Side-chain swaps in a minibinder against a DUF4251 domain-containing protein

The target, a DUF4251 domain-containing protein from Flavobacteriales, possibly one domain of it: MFLTSCFSTRSVIDDNFLVDDSSYSIEGNYSITFYFPQPYGEMYADLEIYFEDNDIKSKVYWFDGEEYILIKINKTELIDNTVFIDLVDQEVGNVEMEVYFVDANSISGFYAGQFRLKGERIK

The starting design, a helical minibinder of 68 residues: SEEAKRLRNILVRIANKVGPEARKKLFDAWDEVYDKQGTVPVEALKEILAEMLKNPKAREEYKKIKAE

The site is a surface of β-strands bordered by loops. It offers aromatic side chains such as Tyr35, Phe84, Tyr100, Phe110 and Phe115, with the acidic Asp80, Glu96 and Glu98 facing binder helix 1 and the basic Arg116 and Lys118 facing helix 2. In the starting design, binder Lys5, Arg8, Val12 and Arg13 meet the target from helix 1, and Arg23, Phe27, Trp30, Asp31 and Tyr34 from helix 2, joined by Val40 in a loop.

Every structure and outcome here is computed, and no affinity has been measured. Each candidate is made from the baseline, the best design so far, and is compared with it. Swaps are always in the binder and are carried forward only where stated.

Candidate 1. The swap p.Asp31Glu lengthens an acidic side chain on binder helix 2 that forms salt bridges with target Arg116 and Lys118. It ranks worse than the baseline. Glu31 still pairs with Lys118 but merely rests against Arg116, and binder Trp30 loses its own contact with that arginine. Since the charge is unchanged, the likely problem is reach: the extra methylene seems to put the carboxylate where it no longer holds Arg116 in place.

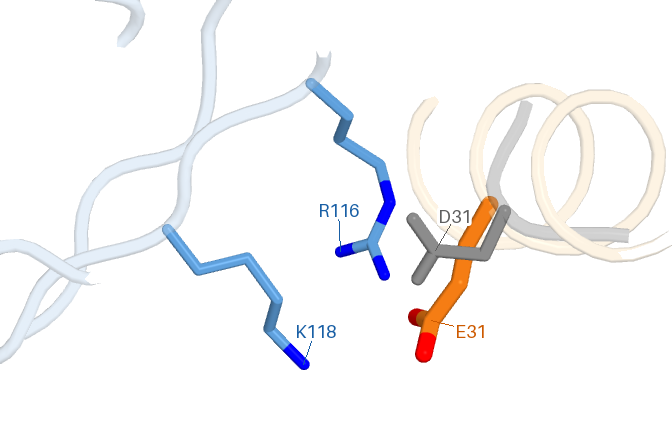
Close-up of p.Asp31Glu with target Arg116 and Lys118, showing the old side chain in gray, the new one in orange and target residues in blue. The close-ups each come from a single predicted structure, whose polar contacts are dashed; only those that persist from model to model count as bonds in the text.

Candidate 2. With p.Arg8Glu, a charge on helix 1 is reversed. Binder Arg8 makes a salt bridge with target Glu98, lies against Phe110 and Gly113, and hydrogen-bonds to the Gly113 backbone. The candidate scores far below the baseline. The model no longer places the binder with confidence, so new contacts cannot be read. A glutamate here would probably repel Glu98, and it has no side-chain donor for a backbone carbonyl.

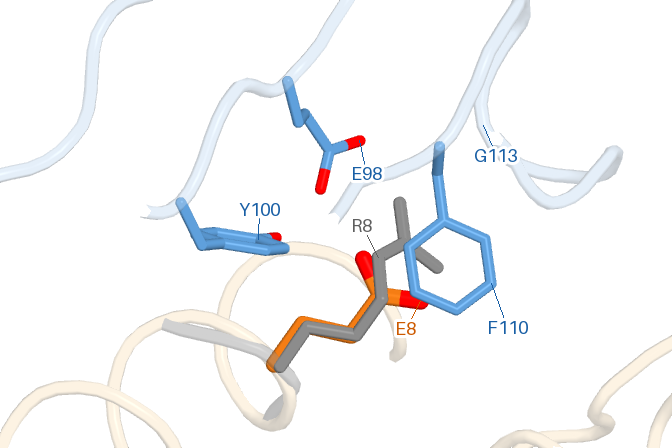
Close-up of p.Arg8Glu, laid onto the earlier design's pose, with target Glu98, Tyr100, Phe110 and Gly113.

Candidate 3. The swap p.Pro20Asn replaces a helix 2 proline that has no consistent contact with the target. It comes out behind in the prediction. Asn20 does reach target Phe17, so the contacts do not explain the loss. Proline often suits the start of a helix, and a more flexible backbone may have a cost here.

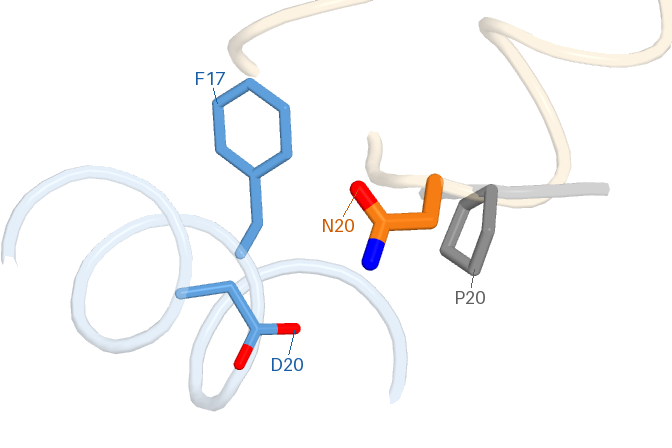
Close-up of p.Pro20Asn with target Phe17 and Asp20.

Candidate 4. In p.Arg13Gln, helix 1 gives up an arginine that lies against target Asp80 and forms a salt bridge with it. The change is predicted to be harmless, with about the same rank, and is not carried forward. Gln13 stays against Asp80 without the ion pair. That bridge apparently adds little, as is common for charges at the edge of an interface, where water competes for them.

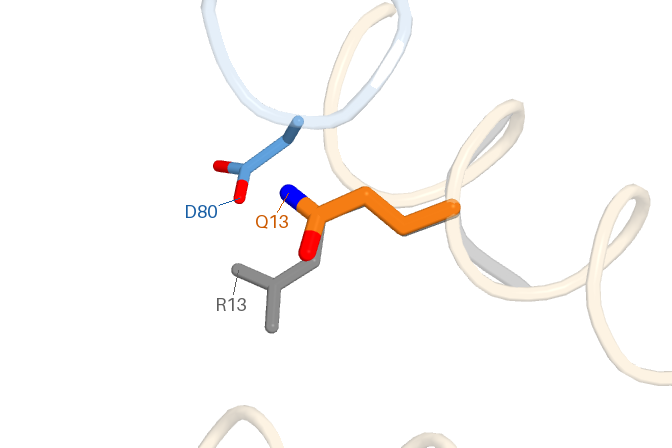
Close-up of p.Arg13Gln with target Asp80.

Candidate 5. The swap p.Tyr34Asp puts a short acid on helix 2. Binder Tyr34 sits against target Tyr35, Phe115 and Arg116 and hydrogen-bonds to the Tyr35 backbone. By the model, this candidate is less likely to bind. Asp34 touches only Arg116, with which binder Trp30 loses contact. Elsewhere, binder Lys5 gains contact with target Glu98, binder Asn9 hydrogen-bonds to target Tyr100, and binder Arg23 to the backbone of target Phe101. These gains evidently do not make up for the missing ring and its hydrogen bond.

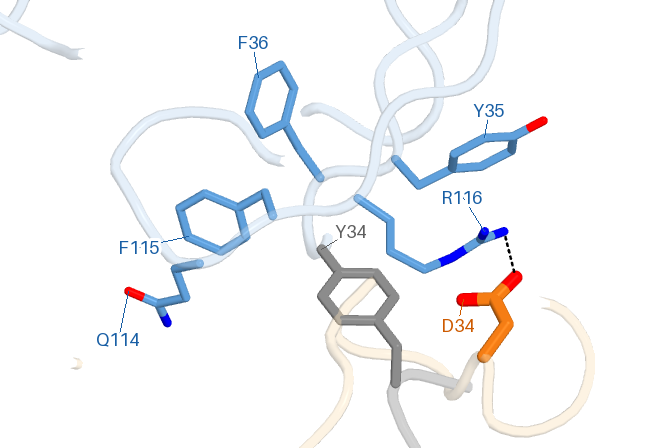
Close-up of p.Tyr34Asp with target Tyr35, Phe36, Gln114, Phe115 and Arg116.

Candidate 6. An aromatic ring takes the place of the arginine that engages target Glu98, Phe110 and Gly113 in p.Arg8Tyr. The candidate ranks far worse, and no reliable bound arrangement emerges. Tyrosine could in principle stack on Phe110 and donate a hydrogen bond, but it has no positive charge for Glu98. Bulk and a donor do not appear to be enough.

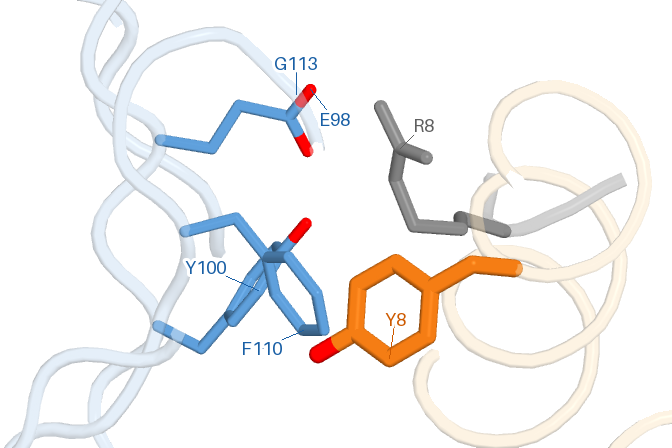
Close-up of p.Arg8Tyr with target Glu98, Tyr100, Phe110 and Gly113.

Candidate 7. This candidate carries p.Arg8Ser + p.Pro20His. Binder Arg8 is the partner of target Glu98, Phe110 and Gly113, while Pro20 makes no lasting contact. The pair is predicted to be very harmful, leaving the binder's position uncertain. Neither swap is tested alone. The loss of Arg8 is the stronger suspect, given candidates 2 and 6 and the short reach of serine, but His20 may contribute.

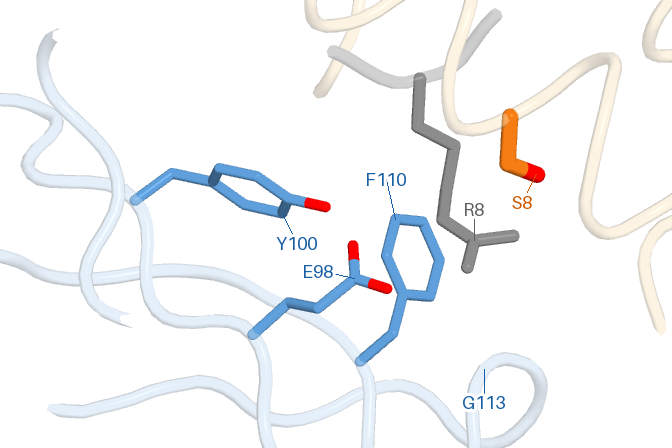
Close-up of p.Arg8Ser with target Glu98, Tyr100, Phe110 and Gly113.

Candidate 8. The swap p.Tyr34Leu puts an aliphatic side chain where the tyrosine meets target Tyr35, Phe115 and Arg116. It falls far behind in the prediction, with no dependable model of the complex. Leucine lacks both the flat ring and the hydroxyl, so hydrophobicity alone seems insufficient. Why it fares worse than aspartate is unclear, though an acid may be a more tolerable neighbor for Arg116.

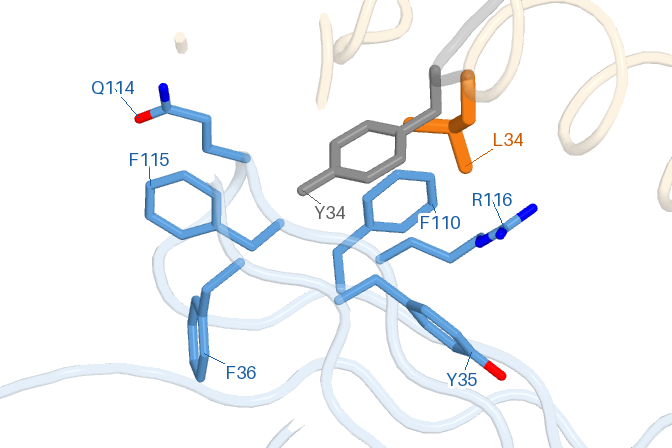
Close-up of p.Tyr34Leu with target Tyr35, Phe36, Phe110, Gln114, Phe115 and Arg116.

Candidate 9. With p.Arg8Met, a long, flexible, neutral side chain replaces the arginine at target Glu98, Phe110 and Gly113. The model finds this candidate much less likely to bind and cannot settle on how it would dock. Methionine resembles the hydrocarbon stem of arginine, so the result suggests that the charged, hydrogen-bonding tip is what this spot needs.

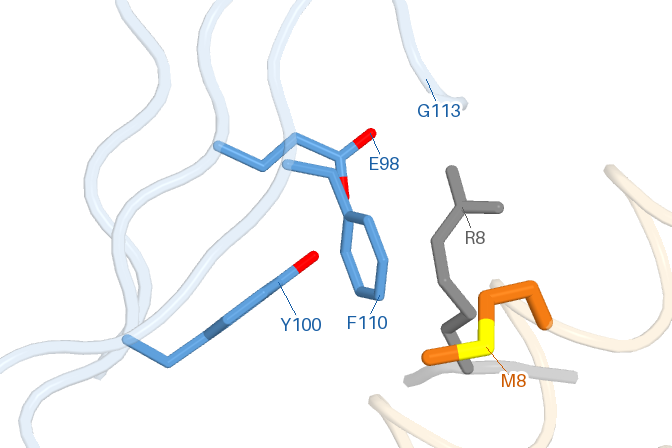
Close-up of p.Arg8Met with target Glu98, Tyr100, Phe110 and Gly113.

Candidate 10. The swap p.Arg8Lys exchanges one cation for another at the position facing target Glu98, Phe110 and Gly113. It scores below the baseline, though by less than the other swaps here. Lys8 keeps the Glu98 salt bridge, the contact with Phe110 and the hydrogen bond to the Gly113 backbone, but no longer lies snugly against Gly113. Positive charge thus appears to preserve the pose, while the broad, flat guanidinium of arginine probably fits better than a compact amine.

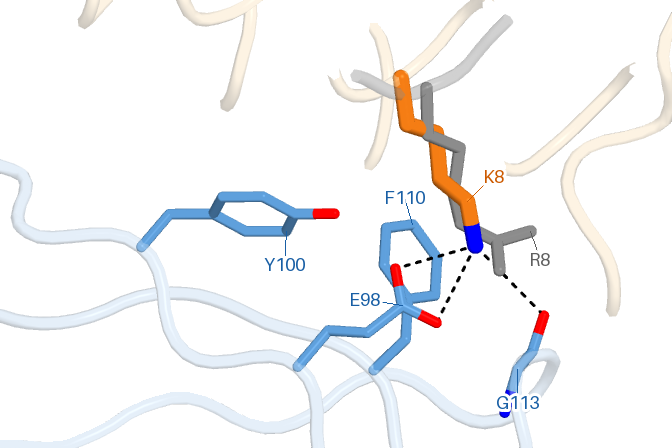
Close-up of p.Arg8Lys with target Glu98, Tyr100, Phe110 and Gly113.

Candidate 11. In p.Tyr34Trp, a larger ring replaces the tyrosine that contacts target Tyr35, Phe115 and Arg116 and bonds to the Tyr35 backbone. The candidate ranks worse. Trp34 covers the same target residues, but the hydrogen bond is gone. Every replacement tried here lacks the phenolic hydroxyl and loses ground, which suggests that the site favors a ring and a well-placed hydroxyl together.

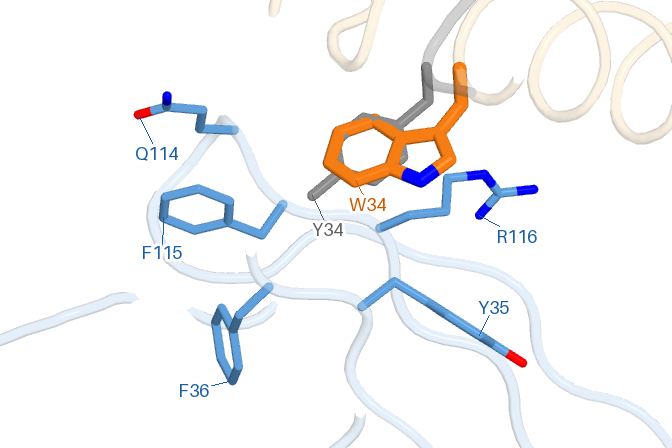
Close-up of p.Tyr34Trp with target Tyr35, Phe36, Gln114, Phe115 and Arg116.

Candidate 12. The swap p.Pro20Gln places a long polar side chain at the helix 2 position where proline has no regular target partner. It scores about level with the baseline and is not kept. Gln20 only grazes target Asp20, Val102 and Asp103, and binder Arg13 loses its salt bridge with target Asp80, again at no evident cost. Proline is therefore not required by the model. The poorer result with asparagine may instead reflect that residue's weaker preference for helices.

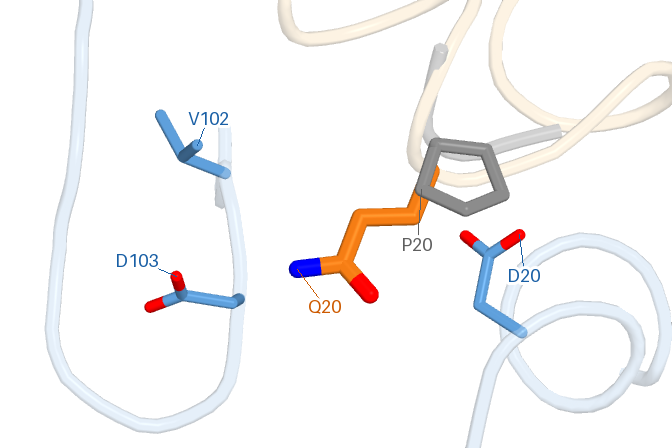
Close-up of p.Pro20Gln with target Asp20, Val102 and Asp103.

Candidate 13. With p.Val12Ile, a methylene is added to the helix 1 side chain that rests on target Tyr100. The rank is essentially unchanged, and the baseline keeps valine. Ile12 rests on the same ring and finds no new partner. Either branched hydrophobic residue seems to cover this patch adequately.

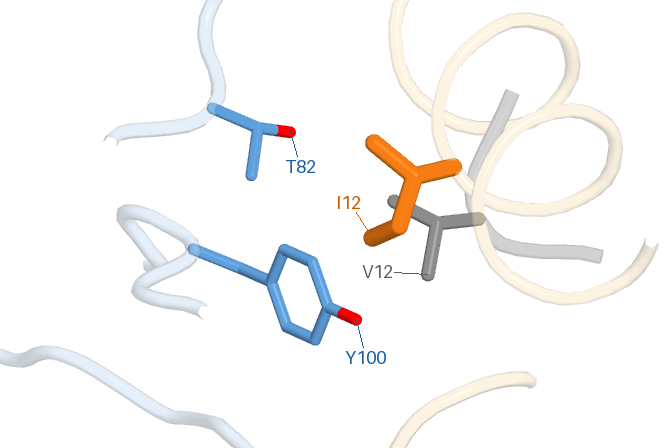
Close-up of p.Val12Ile with target Thr82 and Tyr100.

Candidate 14. The swap p.Phe27Leu removes a helix 2 ring that lies across target Tyr100, Val102 and Ser108. It comes out about even in the prediction, so phenylalanine stays. Leu27 retains Val102 and Ser108 but misses Tyr100, and binder Tyr34 no longer presses against target Tyr35. Position 27 appears to need hydrophobic cover more than an aromatic ring, perhaps because binder Val12 and Trp30 also cover Tyr100.

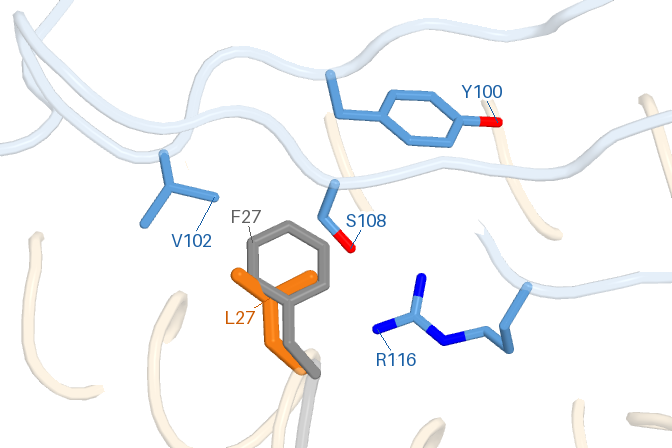
Close-up of p.Phe27Leu with target Tyr100, Val102, Ser108 and Arg116.

Candidate 15. In p.Leu11Glu, an acid replaces a helix 1 leucine that has no sustained contact with the target. The candidate scores above the baseline and takes its place. Glu11 also stays clear of the target, and the contact gained is elsewhere, a hydrogen bond from binder Tyr34 to the backbone of target Arg116. The effect is presumably indirect, perhaps a small change in how the helices sit, but the contacts do not establish a cause.

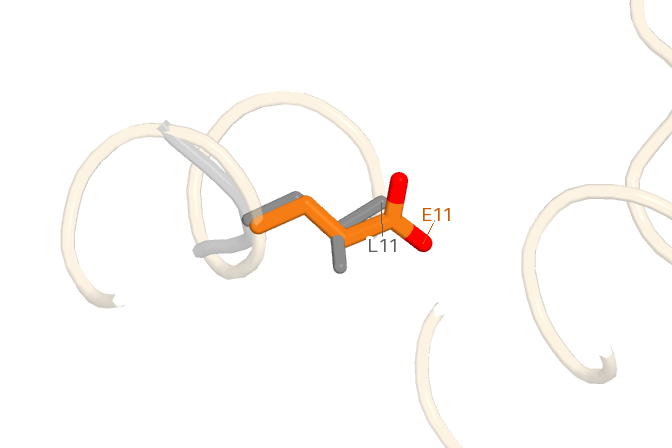
Close-up of p.Leu11Glu, with no target residue near enough to be drawn.

Candidate 16. This candidate adds p.Arg13Glu + p.Lys66Ile to the baseline carrying Glu11. Here binder Arg13 only brushes target Asp80, and Lys66, on helix 4, makes no persistent target contact. The pair is predicted to be helpful, and both swaps enter the baseline. Glu13 now sits near the like-charged Asp80, and Ile66 remains off the interface, so the contacts offer no explanation. Neither swap can be credited separately. As in candidate 4, a positive charge at position 13 looks dispensable.

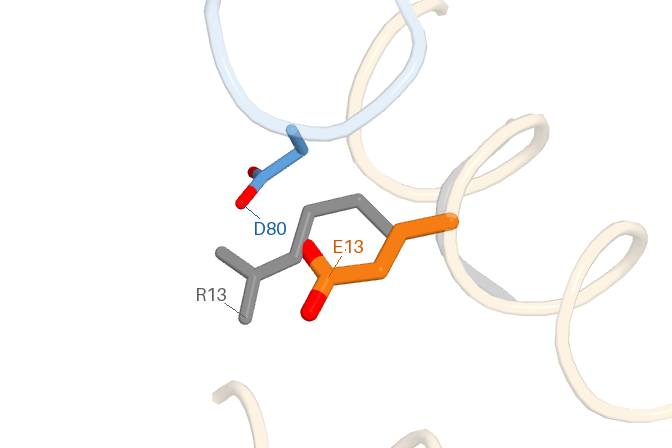
Close-up of p.Arg13Glu with target Asp80.

Candidate 17. The swap p.Asn9Ile replaces a polar helix 1 residue that, in the current baseline, hydrogen-bonds to target Tyr100. It comes out ahead in the prediction and is carried forward. Ile9 gives up that bond and settles against target Phe84, which binder Lys5 also touches. Burying a hydrophobic side chain against the ring is probably worth more than a hydrogen bond that water could supply, and isoleucine also suits a helix better than asparagine.

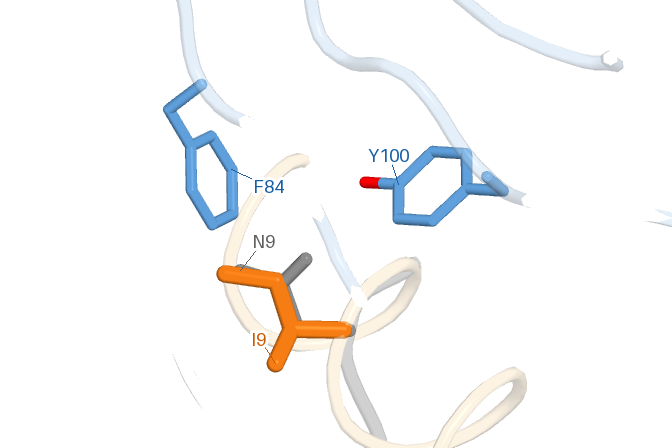
Close-up of p.Asn9Ile with target Phe84 and Tyr100.

Candidate 18. The swaps are p.Arg8Met + p.Pro20His. In this baseline, binder Arg8 pairs with target Glu98 and lies on Phe110, while binder Pro20 touches target Asp15. The candidate ranks far worse, and the model gives no trustworthy placement. Methionine alone had a similar effect in candidate 9, so it could account for the result, although the role of His20 remains unresolved. The swaps gained since then do not rescue this combination.

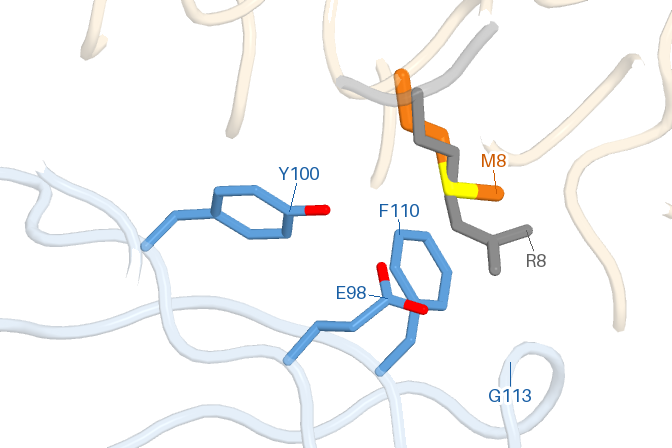
Close-up of p.Arg8Met with target Glu98, Tyr100, Phe110 and Gly113.

Candidate 19. With p.Asn16Phe, a large ring replaces the helix 1 asparagine that sits against target Phe17. The swap is predicted to be harmful and is not kept. Binder Phe16 contacts target Asn81 and does not pair with Phe17. The ring may be too bulky for the space the asparagine occupies, ending up beside a polar loop residue that offers little hydrophobic surface.

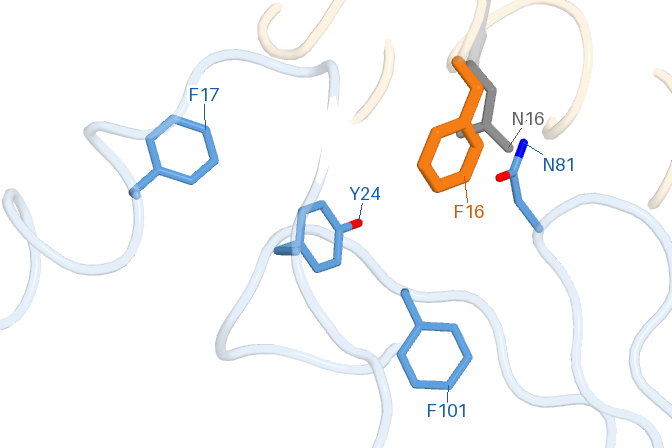
Close-up of p.Asn16Phe with target Phe17, Tyr24, Asn81 and Phe101.

The best design overall is candidate 17, which carries p.Asn9Ile + p.Leu11Glu + p.Arg13Glu + p.Lys66Ile. It ranks far better than the starting design, and its interface is predicted with confidence.

Its sequence: SEEAKRLRIIEVEIANKVGPEARKKLFDAWDEVYDKQGTVPVEALKEILAEMLKNPKAREEYKKIIAE

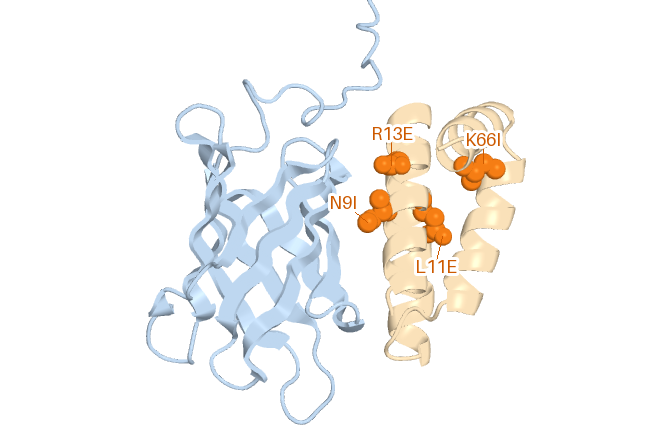
The whole final complex, with the target in pale blue, the binder in pale orange and the side chains that differ from the start as orange spheres.

Against this target, the predictions favor arginine at binder position 8, pairing with target Glu98 and lying on Phe110, and tyrosine at position 34, set against target Tyr35, Phe115 and Arg116 with hydrogen bonds to the target backbone. They also prefer aspartate to glutamate at position 31, opposite target Arg116 and Lys118. Hydrophobic side chains are favored over the strands: isoleucine at 9 for target Phe84, valine or isoleucine at 12 for Tyr100, and phenylalanine or leucine at 27 for Val102 and Ser108. Binder Lys5, Arg23, Trp30 and Val40 also contact the target in the final model, but are never swapped, so their importance is untested.

Away from these positions, the model favors glutamate over leucine at 11 and accepts Glu13 together with Ile66, with no need for a salt bridge to target Asp80. The predictions argue most strongly against a neutral or acidic residue at 8 and leucine at 34. They also disfavor lysine at 8, aspartate or tryptophan at 34, phenylalanine at 16 and asparagine at 20.